Nanobody variants against the PurQ subunit of FGAM synthase

The target, from bacterial phosphoribosylformylglycinamidine synthase subunit PurQ: MREQGGLVLGIGNGFQVLLEAGLLAGALRRNEIPRFRCHDVFLKVENNTLPFTNSYRRGEVISVPIAHGEGNYYIDHQELIKMEQQGQVVFRYCTEAGEIASEANPNGSVGNIAGICSKKGNVLGLMPHPERCAEEILGNTAGLHIFLSILNWLGINRQEGVTVHG

The starting nanobody (VHH): QVQLVESGGGLVQAGGSLRLSCVVSGSSFRPISYGWYRQAPGKQRELVAAIILNRILLYVDSVKGRFTISKDNAKKTVYLQMNSLKPEDTADYFCNLILLNPLLKEVWGQGTQVTVSS

Folding the sequences together gives this model.
């Protein structure tokens, strides 16, 4: 039985920490326009099989805040191909309709990549801030599903009926 | 650094009540979530209840209406009020925190046993 405490999650600056530590492939490069206000971007869920994403549908489009000034994701072409083949691209910037278009990419990240995982899937790094969605009274709870996925995975139960109760 | 100590378990007859406590020490950070899990002998650990981002309460279906999770920030304590207890609630109960600083960190207590006799 694998012990269930092996998850690693980095958001924004935490993503940079994971990249610098070598726990995730690639790097962040500084954006030239760091002063964009906090605003929402759309993300497409590319991999919903992880401890962090099992509560999303594959291909689901979610709206998540981003803080500009944090870097854009970069990796060389050959390593990107390997990451794609291994299912390590987890989130991509997309249009509201789910199209992977350059116009939806707020920072120039390679492949519209917004978040990636390790080969084992136990390390997730992403630039947008799902924790800010779940904290806002505005009713946007799309980011909550990352934390629900973690709680479900930590429970090692197959019950599908976990319900948020206020 | 962060430690959790559960208490309040014990033997109780079916239909009775218990309140579990989880005292948090060593933390100056606000957790992403506070949670209670349980594990019966020979069974996998399961989520029971959680507080997410200090606002969203979550319960597994089998305990809805019977269990209540809450916290007291002044005492740095998380509670699980368990009412209308059933023999199938018998398990070790574990407190859990999830922190993000800036990386995710899980903290678990050592557990407190709850036994519900029929």
């Amino acid at each position: 039985m694998r012990e269930q405490g092996g998850l690693v999650l980095g958001i924004g600056n935490g993503f940079q920490v994971l990249l610098e530590a070598g726990l995730l492939a690639g790097a962040l490069r500084r954006n030239e326009i760091p002063r964009f206000r906090c605003h929402d971007v759309f993300l497409k869920v590319e991999n919903n099989t992880l401890p962090f994403t099992n509560s999303y549908r594959r291909g689901e489009v979610i709206s998540v805040p981003i803080a500009h000034g944090e870097g854009n994701y970069y990796i060389d072409h050959q390593e990107l191909i390997k990451m794609e083949q291994q299912g390590q691209v987890v989130f991509r910037y997309c249009t509201e309709a789910g199209e992977i278009a350059s116009e939806a990419n707020p920072n120039g990240s390679v492949g519209n990549i917004a978040g990636i995982c390790s080969k084992k899937g136990n390390v997730l790094g992403l630039m947008p801030h799902p924790e800010r969605c779940a904290e806002e009274i505005l009713g946007n709870t799309a980011g909550l599903h990352i934390f629900l996925s973690i709680l479900n995975w930590l429970g090692i139960n197959r019950q599908e009926g976990v319900t948020v109760h206020g | 650094q962060v430690q959790l100590v559960e208490s309040g378990g014990g033997l109780v007859q079916a239909g009775g009540s218990l309140r579990l406590s989880c005292v948090v020490s060593g933390s100056s950070f606000r957790p992403i979530s506070y949670g209670w899990y349980r594990q019966a002998p020979g069974k996998q650990r399961e989520l029971v209840a959680a507080i997410i981002l200090n606002r969203i309460l979550l319960y597994v279906d089998s305990v809805k209406g019977r269990f209540t999770i809450s916290k007291d920030n002044a005492k740095k304590t998380v509670y699980l009020q368990m009412n209308s207890l059933k023999p199938e609630d018998t398990a070790d109960y574990f407190c859990n925190l999830i922190l993000l600083n800036p990386l995710l960190k899980e903290v678990w207590g050592q557990g407190t046993q709850v036994t519900v006799s029929s």

The site includes a largely hydrophobic helical face of the target (L144, F147, L148, I150, L151, L154), the strand around L9 and I11, a charged patch at E131 and R132, and the C-terminal strand from V162 to H165. Numbering runs sequentially along each chain and follows no antibody scheme. All structures, and all judgments of whether a change strengthens, weakens or maintains binding, come from computation rather than experiment. Each variant is compared with the incumbent, the best design so far. The first incumbent is the starting nanobody, which cannot be placed reliably on the target.

1. L58N/L103G leaves predicted binding about the same. It trades a CDR2 leucine for a polar amide and removes a CDR3 side chain. Neither design has a dependable pose, so the tie says little about what these leucines do. The starting design stays.

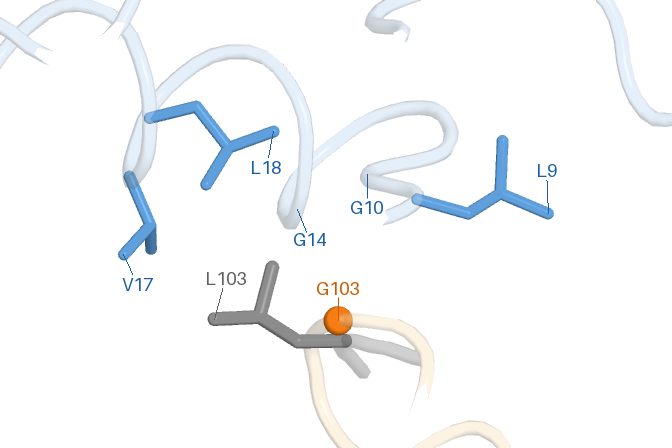
Binder L103G near target L9, G10, G14, V17 and L18, with the old side chain gray, the new one orange and target residues blue. Throughout, dashed lines are the polar contacts of just the one model drawn; the text counts only contacts that most of the models share.

2. L103G/E106A is predicted to impair binding. CDR3 loses both a hydrophobic side chain and a negative charge. L103G also appears in the tied variant 1, which casts some suspicion on E106A, but neither is tested alone and the pose remains uncertain.

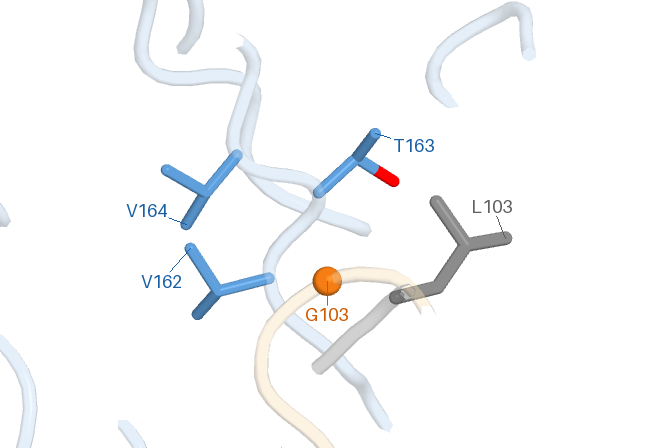
Binder L103G with target V162, T163 and V164, the old binder overlaid on the new pose.

3. L100R is expected to hurt. A long, positively charged side chain replaces a CDR3 leucine. Arginine is costly to bury without a partner, although no trustworthy contacts are available to show that this is the cause.

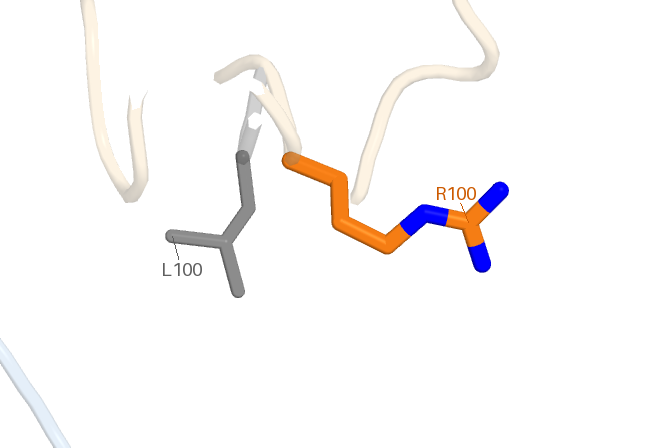
Binder L100R, the old binder overlaid on the new pose, with no target residue near enough to draw.

4. I32V/L104F gives a predicted loss. CDR1 gives up a methyl group while CDR3 gains an aromatic ring. The binding mode is still unresolved, and the two effects cannot be separated here.

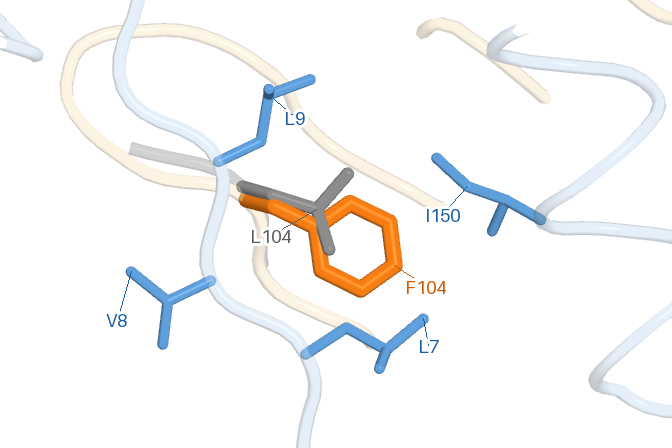
Binder L104F beside target L7, V8, L9 and I150.

5. With I98V/L104H, the modelled interface deteriorates. One aliphatic CDR3 side chain shrinks and another becomes a polar ring. Reduced hydrophobic surface is a possible reason, but there is no settled pose to check it against.

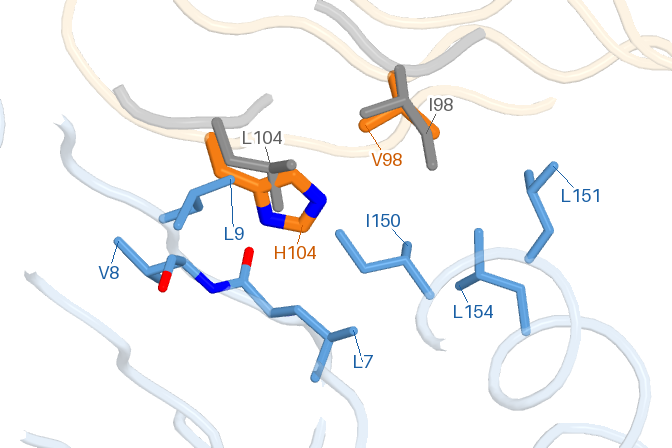
Binder L104H and I98V with target L7, V8, L9, I150, L151 and L154.

6. I98T is predicted to bind worse. Threonine keeps the branching of isoleucine but is smaller and carries a hydroxyl. Even without reliable contacts, this single change suggests that binder position 98 prefers more nonpolar bulk.

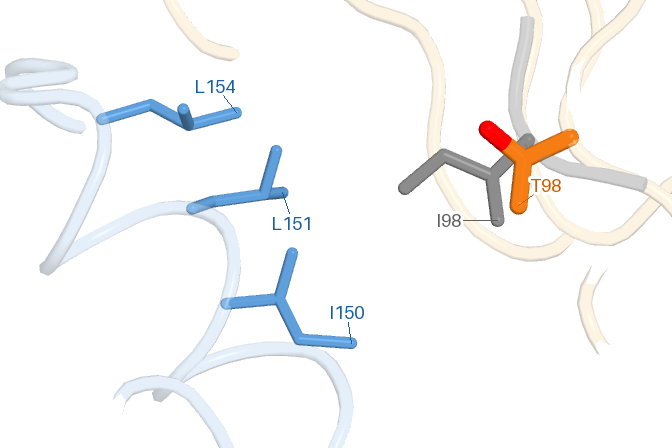
Binder I98T near target I150, L151 and L154.

7. L53A/L58F brings a predicted loss. One CDR2 leucine is cut back to a methyl group and another becomes aromatic. The nanobody still finds no definite placement, and either substitution could be responsible.

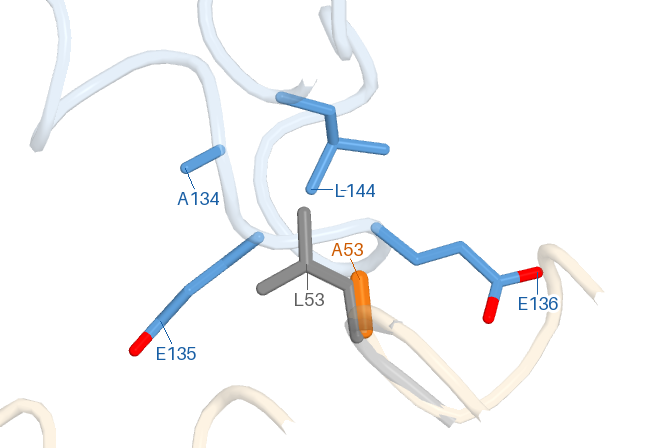
Binder L53A with target A134, E135, E136 and L144, the old binder overlaid on the new pose.

8. S33W/L57Q is expected to hurt binding. It puts a bulky indole into CDR1 and a polar amide into CDR2. With the pose undetermined, contacts offer no explanation.

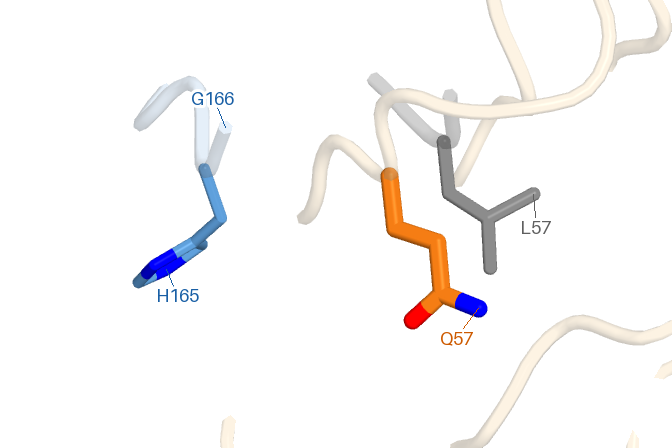
Binder L57Q beside target H165 and G166.

9. The single substitution L104F is predicted to impair binding. The phenylalanine from variant 4 is therefore unfavorable without I32V. It is still hydrophobic, so size or shape may be the problem, though the pose is too uncertain to tell.

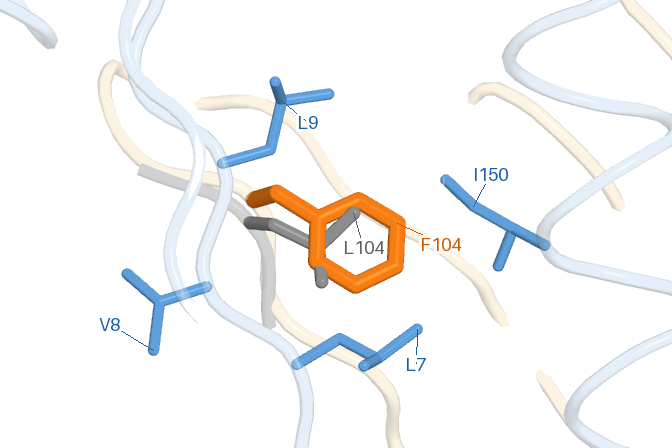
Binder L104F alone, with target L7, V8, L9 and I150.

10. With S28V/K105M, the modelled interface improves. A CDR1 serine and a CDR3 lysine both become nonpolar, and the nanobody now takes a defined pose. Neither V28 nor M105 holds a consistent contact with the target, so the benefit may be indirect, perhaps through loop conformation or the removed charge. Both substitutions are carried forward in the new incumbent.

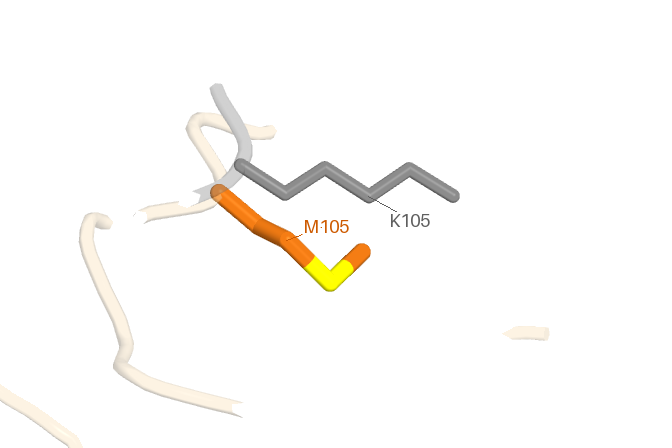
Binder K105M, with no target residue within drawing range.

11. I98M/L100W is predicted to bind far worse. In the incumbent, binder I98 rests against target L154, and binder L100 lies against target I11 and E131. With methionine and tryptophan in their places, the defined pose is lost. The large indole may not fit beside the target strand, but the methionine could also contribute.

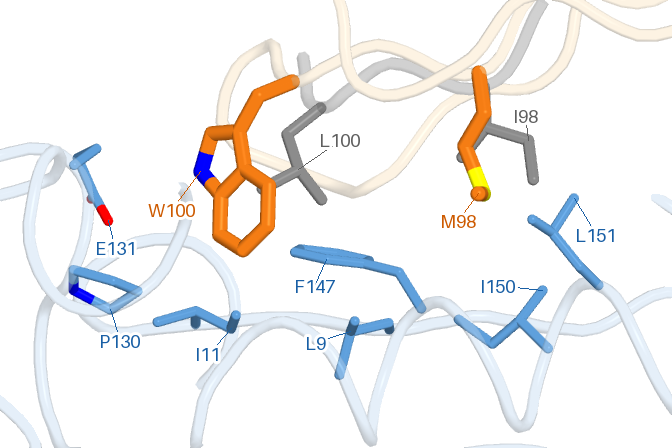
Binder L100W and I98M among target L9, I11, P130, E131, F147, I150 and L151.

12. I52V/L100F yields a predicted loss. Binder I52 sits against target L151, whereas the shorter valine only grazes L144, F147 and L151. Binder F100 keeps target I11 but exchanges E131 for L9. The pose moves, and binder R30 is no longer close to the like-charged target R132. Any relief from that repulsion seems too small to offset the altered packing.

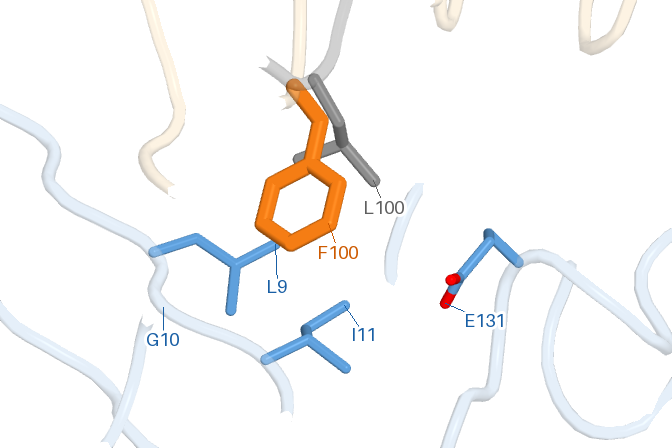
Binder L100F with target L9, G10, I11 and E131.

13. L100F by itself is also expected to hurt. The leucine's contacts with target I11 and E131 give way to an uncertain pose. Together with the arginine and tryptophan variants, this suggests that binder position 100 suits a medium-sized aliphatic side chain better than a larger one.

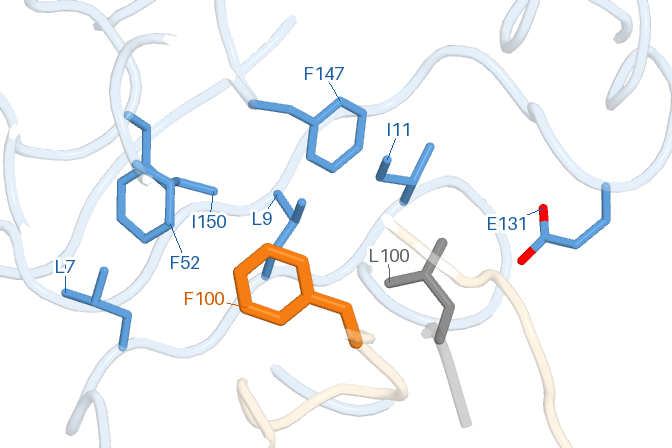
Binder L100F alone, with target L7, L9, I11, F52, E131, F147 and I150.

14. I56L is predicted to improve binding. The CDR2 isoleucine lies against target L144, while the leucine merely brushes H145, so local contacts do not explain the gain. Elsewhere, binder I52 picks up target F147. Moving the side-chain branch away from the backbone may let CDR2 settle better on the helix. This variant becomes the incumbent.

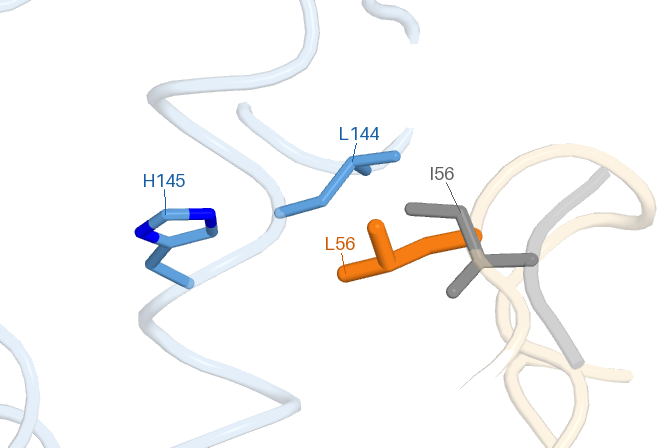
Binder I56L beside target L144 and H145.

15. With I52V alone, the modelled interface deteriorates. Binder I52 now nestles among target L144, F147, L148 and L151, and valine retains only a faint touch on L151. Other contacts appear: binder Q44 with target Q159, binder I98 with target L154, and a salt bridge from binder E106 to target R158. They apparently cannot make up for one methyl group missing from the hydrophobic center.

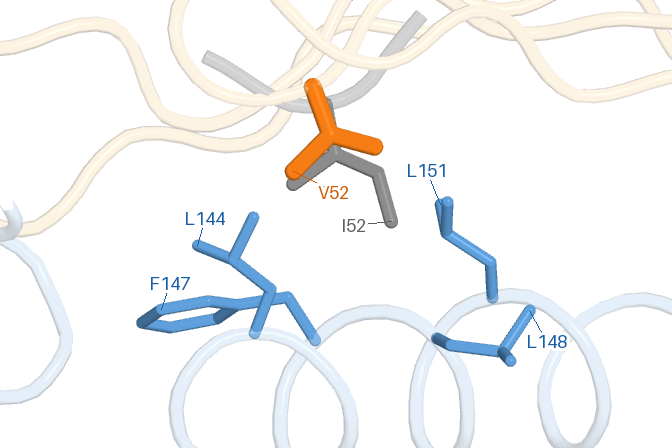
Binder I52V facing target L144, F147, L148 and L151.

16. Y34H/I98L gives a predicted gain. Binder I98 only skims target L151 and L154, whereas L98 packs against L151. Binder position 34, in CDR1, has no persistent target contact as either residue. Binder Y59, L104 and E106 gain packing with target H165, I150 and L154, respectively, while binder Y37 loses its packing with L151. A better reach by leucine is a plausible reason, but an indirect effect of H34 cannot be excluded. The pair is carried forward.

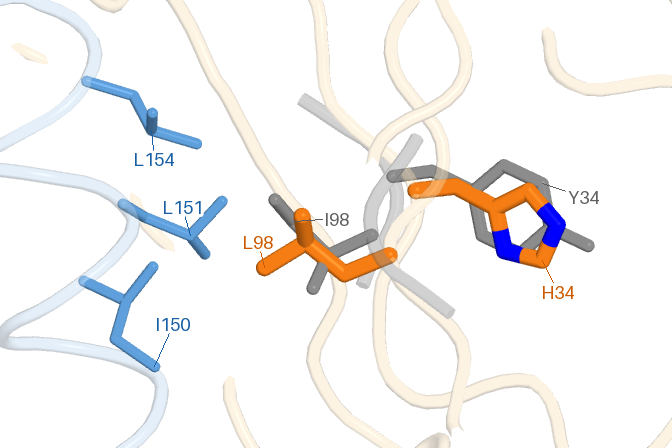
Binder I98L and Y34H, with target I150, L151 and L154.

17. L56F/L98G is predicted to impair binding severely. In the incumbent, binder L56 lies against target L144, V164 and G166, and binder L98 covers target L151. After the substitutions, no reliable pose remains. Glycine removes a hydrophobic contact and may loosen CDR3, while phenylalanine may crowd the space between helix and tail. Their shares of the loss are unknown.

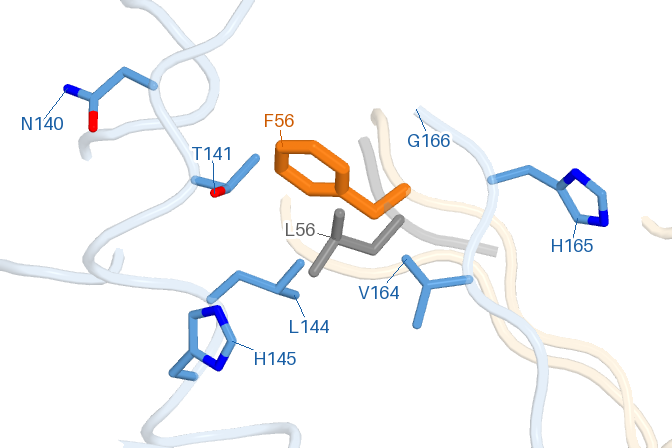
Binder L56F with target N140, T141, L144, H145, V164, H165 and G166.

The best design overall is variant 16, carrying S28V/Y34H/I56L/I98L/K105M. It is predicted to bind far better than the starting nanobody, and its interface is modelled with confidence.

Its sequence: QVQLVESGGGLVQAGGSLRLSCVVSGSVFRPISHGWYRQAPGKQRELVAAIILNRLLLYVDSVKGRFTISKDNAKKTVYLQMNSLKPEDTADYFCNLLLLNPLLMEVWGQGTQVTVSS

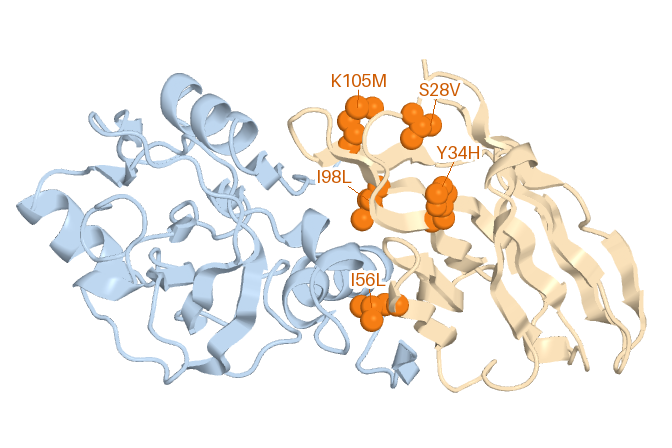
The final complex, with the target pale blue, the binder pale orange and side chains that differ from the start as orange spheres.

Against this target, the predictions favor medium-sized aliphatic side chains over the hydrophobic helix and its neighboring strands. Binder I52 is central, touching target L144, F147, L148 and L151. Binder L47 and L98 add to the cover on L151, while binder L56 and L58 link the helix to the C-terminal strand. In CDR3, L100 meets target I11 and E131, L103 meets G14 and L18, and L104 meets L9 and I150.

Backbone hydrogen bonds hold the edges of the modelled interface: binder L57, Y59 and D61 pair with target H165, T163 and G161, and binder L104 pairs with target L9. Binder R30 forms a salt bridge with target E131, and binder Y37, R45 and R55 bond to the backbone of target L151, L154 and I137. These polar contacts are not tested individually, and binder R30 and R45 also sit near the like charges of target R132 and R2.

The predictions favor isoleucine at binder position 52 and leucine at 56, 100 and 104, with the pairs V28/M105 and H34/L98 kept together. They disfavor shortening 52 to valine, threonine at 98, arginine at 100, and phenylalanine at 100 or 104. The fit of each hydrophobic side chain appears to matter more than added bulk.